The target was a bacterial 3D domain-containing protein.

Target sequence: MYVTSTGYNSEVGQTDDSPFITADGTHVFDGLVAANFLPMGTKIVFPDNFPGKVFTVHDRMNKRFSSRVDIWFPEHDQAIQWGKRTVRIQILGS

Starting minibinder sequence: RRVLMSEETKNFVRESLRKGELRDAMHALIDYADLNGIASAAEIDQMSKAELVAFFDKEVLRVQ

Predicted complex (target, then binder):
């Protein structure tokens, strides 16, 4: 299936906030995705963009954005260069 | 010709900025800017809160 994607990073998460903690209470990590239309813990792959890399849903977006994914990147510049793009995802079996 | 932002979406952006929920505001502004060819996602993603407020005022509120 094809979805709109954006990129984000927790670099602004300095000392006193929770940008390093996801909606389900986990620490951010390389392979994290935020989405609303998938259950927490859902595994997805981006076969055209990140072949062989498994991502996991552990974060949410505002309910207004119900059909997109926000990809967490370890480096701020990676998130910036990702921009906004349509990507193919494959949902792995539970 | 600019595609205008709905009142509901303007209220969402305004409230998101007021609460400091900048990523929510950014998503809506990125969609608007992309639709109108005004700014890239990269440009908006680099903005501070003050820059987002100024962008919203200049490109959305003053146009509509």
């Amino acid at each position: 299936m094809y979805v709109t994607s954006t990129g984000y990073n927790s670099e602004v998460g300095q000392t006193d906030d929770s940008p390093f903690i996801t909606a389900d209470g986990t620490h951010v990590f390389d392979g994290l995705v935020a989405a609303n239309f998938l259950p927490m813990g859902t595994k997805i792959v981006f076969p055209d963009n990140f072949p062989g890399k498994v991502f996991t849903v552990h974060d949410r977006m505002n309910k207004r954005f119900s059909s997109r994914v926000d990809i967490w990147f370890p480096e701020h510049d990676q998130a910036i260069q990702w921009g906004k793009r349509t990507v193919r995802i494959q949902i792995l079996g539970s | 010709r600019r595609v205008l932002m709905s009142e509901e979406t303007k209220n969402f952006v305004r409230e998101s900025l007021r609460k400091g929920e900048l990523r929510d505001a950014m998503h809506a502004l990125i969609d608007y800017a992309d639709l109108n060819g005004i700014a890239s996602a990269a440009e908006i993603d680099q903005m501070s809160k003050a820059e987002l407020v100024a962008f919203f005022d200049k490109e959305v509120l003053r146009v509509q």

All structures and binding effects described here were predicted by computation, and none was measured.

## Variant 1

The first variant was p.Arg23Gln + p.Asp45Trp. Binder Arg23 had hydrogen-bonded to the target's Gly7 backbone, rested against its Tyr8 and formed a salt bridge with its Asp70, while binder Asp45 only grazed target Gly7, His76 and Ile80. Incorporating both swaps was predicted to reduce affinity. No reliable binding arrangement emerged. Tryptophan may have been too bulky, but the two effects could not be separated.

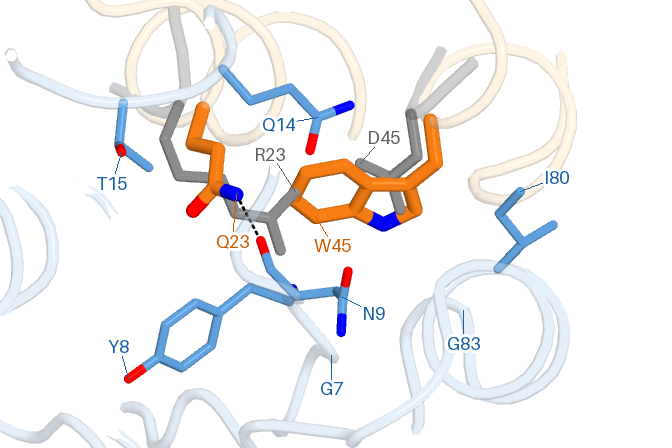
Close-up of p.Arg23Gln + p.Asp45Trp near target Gly7, Tyr8 and Ile80, with old side chains in gray, new ones in orange and target residues in blue. In every panel, a dashed line is a polar contact in that particular model; the description keeps to bonds found in a majority of the models.

## Variant 2

In p.Asp31Lys + p.Ala41Tyr, the binder's original aspartate had formed salt bridges with target Arg68 and Lys84, and its alanine had sat against target Gly83 and Lys84. By the model's reckoning, this variant was a weaker binder than the best design so far. Its placement was uncertain. Lysine could have been repelled by the two positive target residues, and tyrosine may have lacked room.

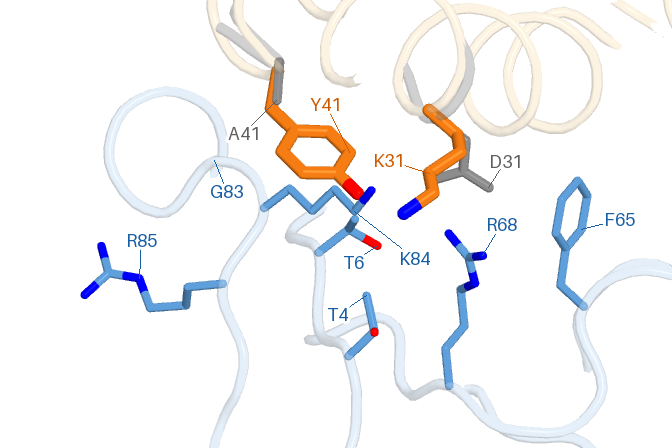
The p.Asp31Lys + p.Ala41Tyr variant laid onto the earlier pose, near target Arg68, Gly83 and Lys84.

## Variant 3

The pair p.Asp24Gln + p.Ala42Leu replaced a binder aspartate that lay against target Asn62 and hydrogen-bonded to it, and an alanine that brushed target Ile80. The mutant was predicted to bind less avidly than the best design so far. The model could not dock it convincingly. Both side chains grew, so crowding at either site was possible.

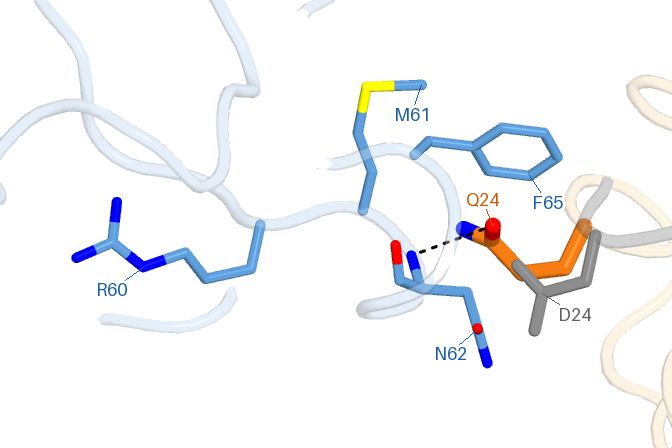
Close-up of p.Asp24Gln near target Met61, Asn62 and Phe65.

## Variant 4

With p.Arg23His + p.Gln46Met, the swaps fell on the binder arginine that engaged target Gly7, Tyr8 and Asp70, and the glutamine that leaned on target Ile80. If both were made, the model indicated, the binder would bind worse. The new contacts were unresolved. A short, rigid histidine may have reached the polar partners poorly, though methionine could also have contributed.

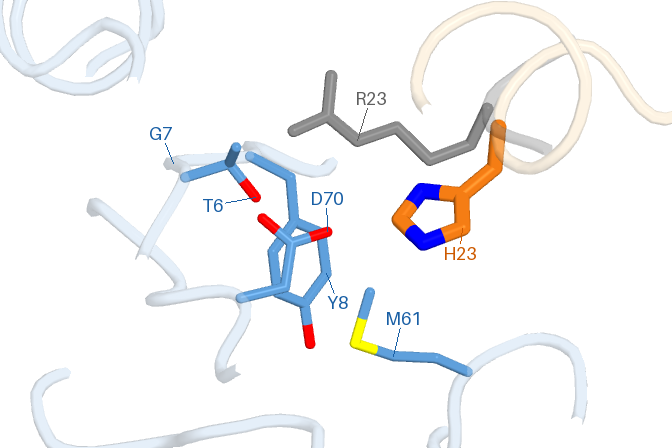
The p.Arg23His swap laid onto the earlier pose, near target Gly7, Tyr8 and Asp70.

## Variant 5

The single swap p.His27Glu replaced a binder histidine that contacted target Met61 and Phe65 and hydrogen-bonded to target Asp70. With it, the binder was expected to bind less tightly. No dependable complex was obtained. A negative charge probably suited neither the nearby aspartate nor the two hydrophobic side chains.

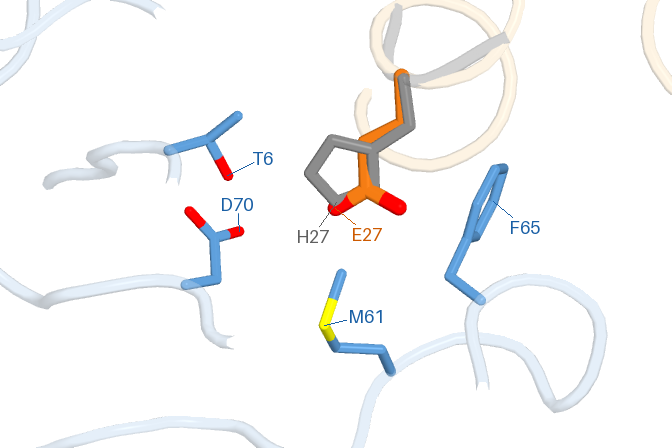
The p.His27Glu swap laid onto the earlier pose, near target Met61, Phe65 and Asp70.

## Variant 6

This variant combined p.Asp31Ala + p.Ala41Asp + p.Ala42Leu. Binder Asp31 had paired with target Arg68 and Lys84, while the alanines had respectively met target Gly83 and Lys84 and skimmed target Ile80. Compared with the best design so far, the combination produced looser predicted binding. Its orientation was unclear. Losing the salt bridges was one plausible cause among the three changes.

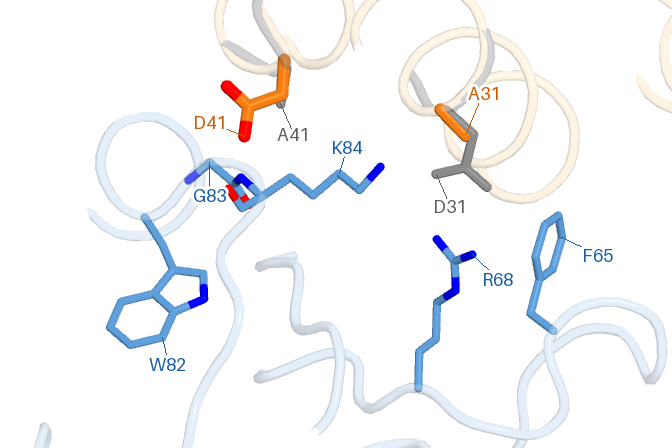
The p.Asp31Ala + p.Ala41Asp swaps laid onto the earlier pose, near target Arg68, Gly83 and Lys84.

## Variant 7

The set p.Glu21Met + p.Asp24Trp + p.Ala28Glu altered a binder loop residue with no lasting target contact, the aspartate bonded to target Asn62, and an alanine just within reach of target Phe65. Incorporating them was predicted to lower affinity. The model settled on no trustworthy arrangement. Tryptophan's bulk or a charge beside the phenyl ring may have interfered.

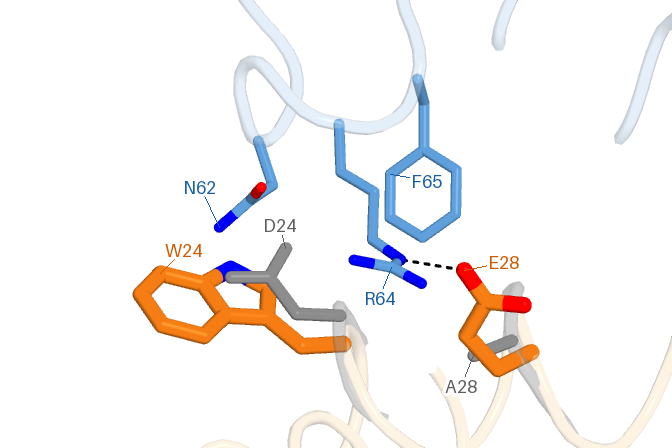
Close-up of p.Asp24Trp + p.Ala28Glu near target Asn62, Arg64 and Phe65.

## Variant 8

In p.Asp24Thr, only the binder's hydrogen-bonding partner for target Asn62 changed. By the model's reckoning, the variant bound more weakly than the best design so far. It could not be positioned reliably. Threonine lacks aspartate's charge and branches close to the backbone, which may have fitted this helical site poorly.

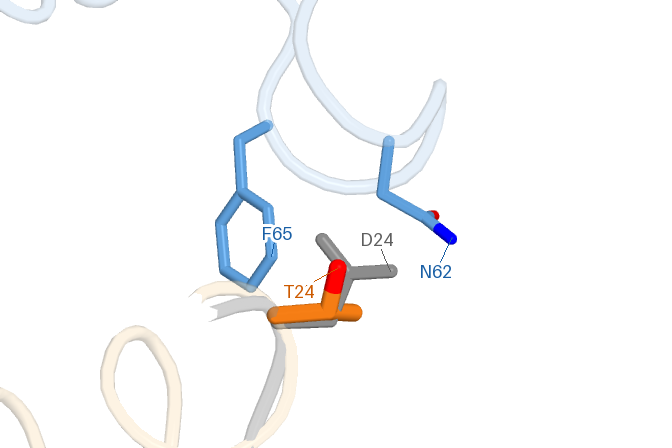
The p.Asp24Thr swap laid onto the earlier pose, near target Asn62 and Phe65.

## Variant 9

Next came p.Arg23Gln + p.Asp34Glu + p.Ala42Ile. In the binder, Arg23 had engaged target Gly7, Tyr8 and Asp70, Asp34 had formed a salt bridge with target Lys84, and Ala42 had grazed target Ile80. The mutant was expected to bind less avidly than the best design so far. Its contacts remained undetermined. The branched isoleucine may have crowded the interface, although it was not tested alone.

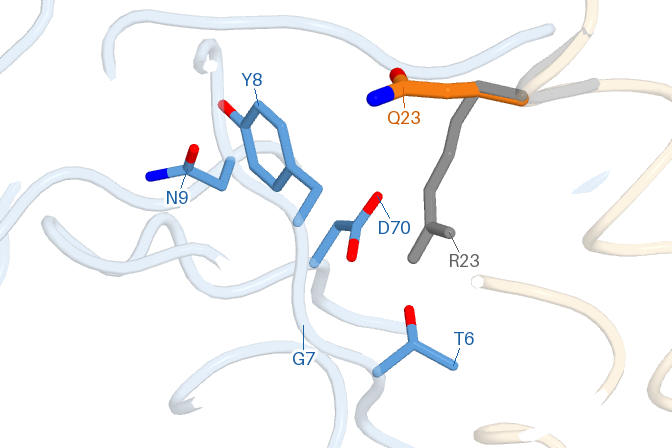
The p.Arg23Gln swap laid onto the earlier pose, near target Gly7, Tyr8 and Asp70.

## Variant 10

The swaps p.Asp24Asn + p.Ala41Glu + p.Gln46Ser replaced binder residues that touched, respectively, target Asn62, target Gly83 and Lys84, and target Ile80. If all three were made, the binder was predicted to bind worse. No credible docking resulted. Glutamate may have been too large for the alanine's place, and serine too short to cover target Ile80.

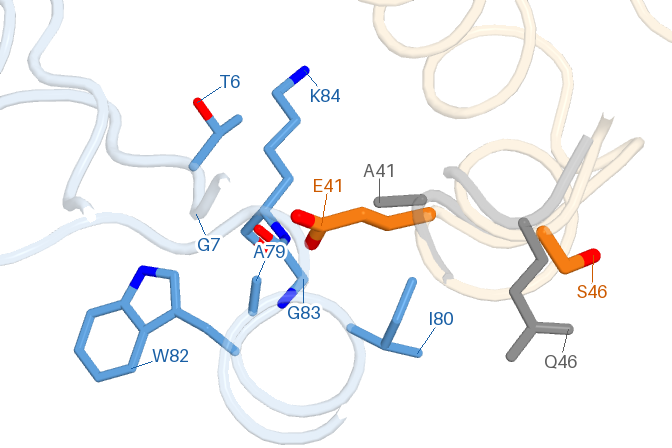
The p.Ala41Glu + p.Gln46Ser swaps laid onto the earlier pose, near target Ile80, Gly83 and Lys84.

## Variant 11

In p.His27Tyr + p.Ala28Glu + p.Leu35Glu, the binder's histidine had contacted target Met61, Phe65 and Asp70, its alanine had brushed target Phe65, and its leucine had no persistent partner on the target. With these swaps, the binder was expected to bind less tightly. The modelled complex was too uncertain to interpret. A larger ring or the added negative charges could have been responsible.

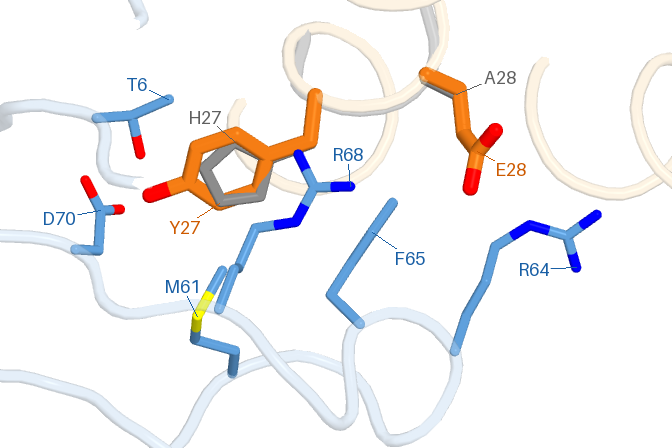
The p.His27Tyr + p.Ala28Glu swaps laid onto the earlier pose, near target Met61, Phe65 and Asp70.

## Variant 12

The swap p.Asp31Gly removed the binder side chain that bridged target Arg68 and Lys84. Compared with the best design so far, it produced looser computed binding. No well-defined placement was found. Glycine cannot form salt bridges and tends to destabilize helices, and either effect may have mattered.

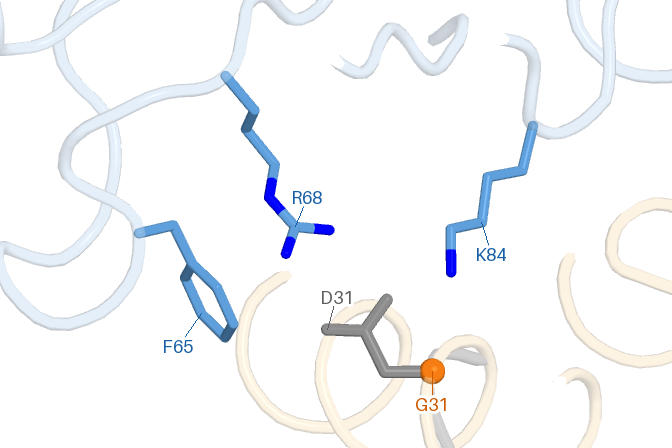
The p.Asp31Gly swap laid onto the earlier pose, near target Arg68 and Lys84.

## Variant 13

The pair p.Asp24Glu + p.Ile30Lys changed the binder aspartate beside target Asn62 and the isoleucine resting on target Lys84. Incorporating both was predicted to reduce affinity. The new contacts could not be established. One lysine may have repelled the other, or glutamate may have been too long for its site.

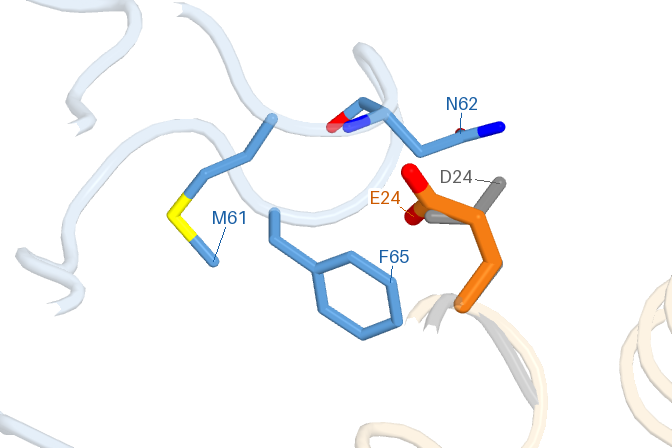
The p.Asp24Glu swap laid onto the earlier pose, near target Met61, Asn62 and Phe65.

## Variant 14

In p.Arg23Asn + p.Ala28Arg, the binder's arginine had reached target Gly7, Tyr8 and Asp70, and its alanine had skimmed target Phe65. By the model's reckoning, this was a weaker binder than the best design so far. Its position on the target was doubtful. Asparagine may have been too short, while the new arginine brought bulk and positive charge near target Arg64.

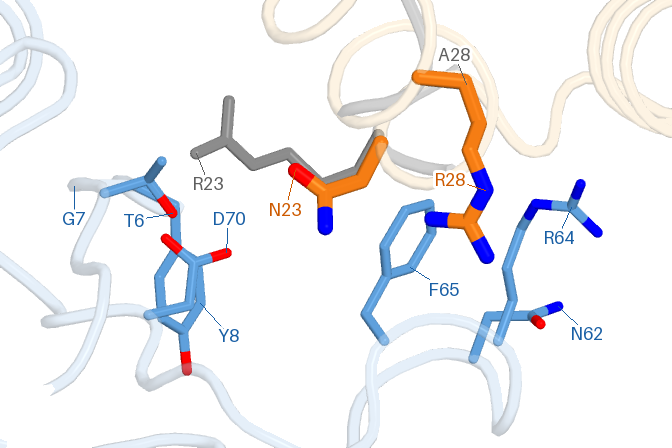
The p.Arg23Asn + p.Ala28Arg variant laid onto the earlier pose, near target Tyr8, Arg64, Phe65 and Asp70.

## Variant 15

The swap p.Asp45Leu replaced a binder aspartate in the third helix that made only glancing contact with target Gly7, His76 and Ile80. The mutant was predicted to bind more avidly than the best design so far, and it took that design's place. Binder Leu45 settled against target Ile80 and Gly83, and binder His27 gained a hydrogen bond to target Thr6. Leucine probably covered this nonpolar patch without the cost of stripping water from a charged group.

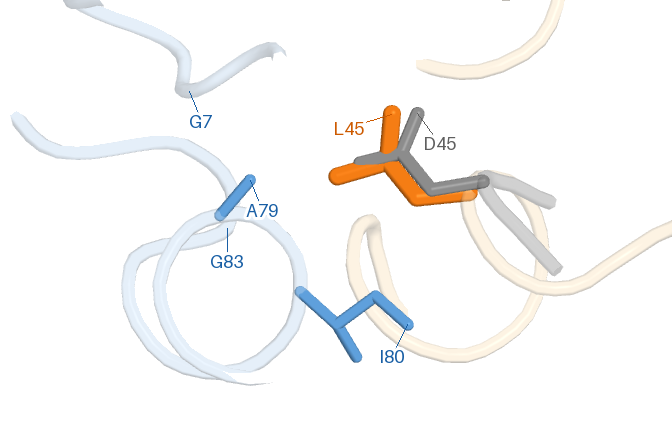
Close-up of p.Asp45Leu near target Ala79, Ile80 and Gly83.

## Variant 16

On the Leu45 background, p.Ala28Leu enlarged the binder residue that grazed target Phe65. If this swap was made, the model indicated, binding would be worse, so it was not kept. Binder Leu28 contacted target Arg64 and Phe65, and binder Leu22 reached target Gly13. However, binder Thr9 stopped packing against target Arg64, binder Phe12 left target Phe65, and binder His27 lost its hydrogen bond to target Thr6. The added bulk seemed to displace established contacts.

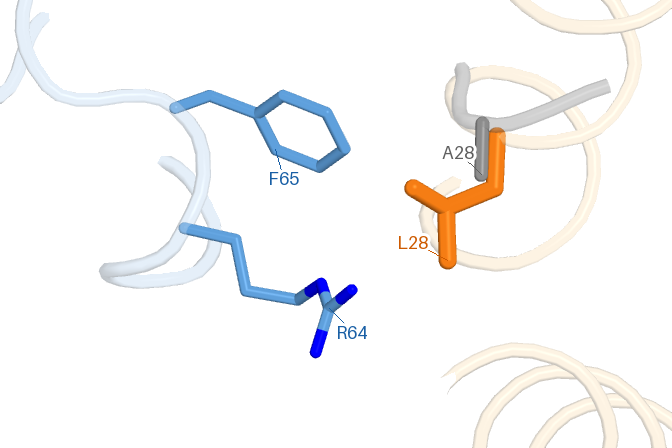
Close-up of p.Ala28Leu near target Arg64 and Phe65.

## Variant 17

The set p.Arg23Gln + p.His27Leu + p.Gln46Arg was also made on the Leu45 design. There, binder Arg23 lay against target Tyr8 and formed a salt bridge with target Asp70. Binder His27 hydrogen-bonded to target Thr6 and Asp70 and touched target Thr6, Met61 and Phe65, while binder Gln46 leaned on target Ile80. With these swaps, the binder was expected to bind more tightly, and all three were carried forward.

Binder Gln23 hydrogen-bonded to the target's Gly7 backbone and Asp70 while staying against its Tyr8. Binder Leu27 nestled against target Thr6 and Phe65, and binder Arg46 still covered target Ile80. Binder Asp24 lost its hydrogen bond to target Asn62. Glutamine may have satisfied the polar groups while leucine supplied hydrophobic packing, but no swap could be credited alone. Variants 1 and 9 had also carried Gln23, so its effect apparently depended on the accompanying changes.

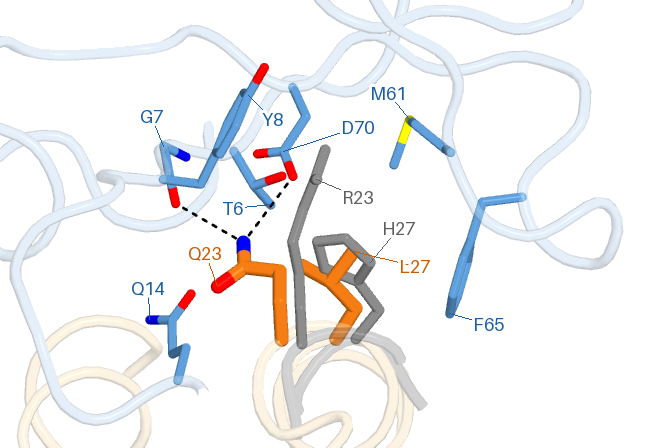
Close-up of p.Arg23Gln + p.His27Leu near target Thr6, Gly7, Tyr8, Phe65 and Asp70.

## Variant 18

Added to that design, p.Lys10Arg + p.Asp34Glu replaced a binder lysine with no stable target contact and the aspartate paired with target Lys84. Compared with the best design so far, the pair produced tighter predicted binding and was retained. Binder Arg10 likewise found no regular partner, whereas binder Glu34 kept the salt bridge and also lay against target Lys84. The extra methylene may have improved the fit, though an indirect effect of Arg10 was not excluded.

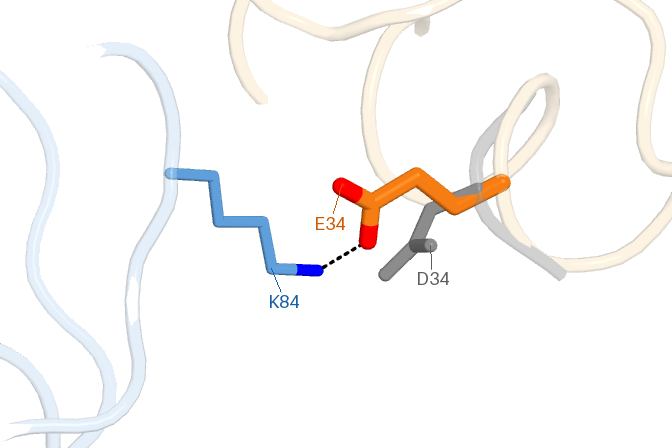
Close-up of p.Asp34Glu beside target Lys84.

## Variant 19

The pair p.Asp24Asn + p.Asp31Asn neutralized two binder aspartates, one resting on target Asn62 and one bridging target Arg68 and Lys84. Incorporating them was predicted to reduce affinity sharply, and they were discarded. No reliable complex remained. Asparagine preserves aspartate's approximate shape, so lost charge was the likely cause, perhaps chiefly at position 31, though the swaps were not separated.

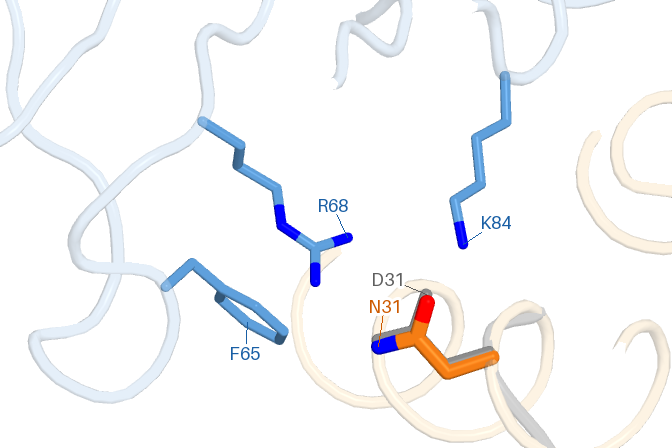
The p.Asp31Asn swap laid onto the earlier pose, near target Arg68 and Lys84.

## Overall design and target preferences

The best design overall was variant 18, which differed from the start by p.Lys10Arg + p.Arg23Gln + p.His27Leu + p.Asp34Glu + p.Asp45Leu + p.Gln46Arg. It was predicted to bind far better than the starting design, and its interface was modelled with confidence.

Final sequence: RRVLMSEETRNFVRESLRKGELQDAMLALIDYAELNGIASAAEILRMSKAELVAFFDKEVLRVQ

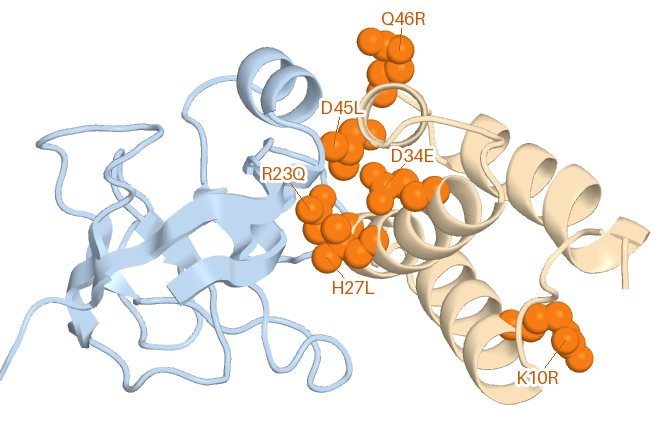
The whole final complex, with the target in pale blue, the binder in pale orange and side chains differing from the start as orange spheres.

The predictions favored acidic residues at binder positions 31 and 34, facing target Arg68 and Lys84, with binder Ile30 and Ala41 flanking that lysine. They favored leucine at binder position 45, covering target Ile80 and Gly83 alongside binder Ala42 and Arg46. Tested only in combination, a long hydrogen-bonding glutamine at binder position 23 suited target Gly7, Tyr8 and Asp70, and leucine at 27 suited target Thr6 and Phe65. Binder Thr9 and Phe12, never varied, held the target's Asn62, Arg64 and Phe65 loop.

The predictions disfavored negative charge at binder position 27, removing the acid at 31, and bulk at 28. Every variant that replaced binder Asp24 also fared worse, although its hydrogen bond appeared dispensable. Larger residues at binder positions 41 and 42, and lysine at 30, occurred only in combinations with weaker predicted binding, so the case against them was less certain.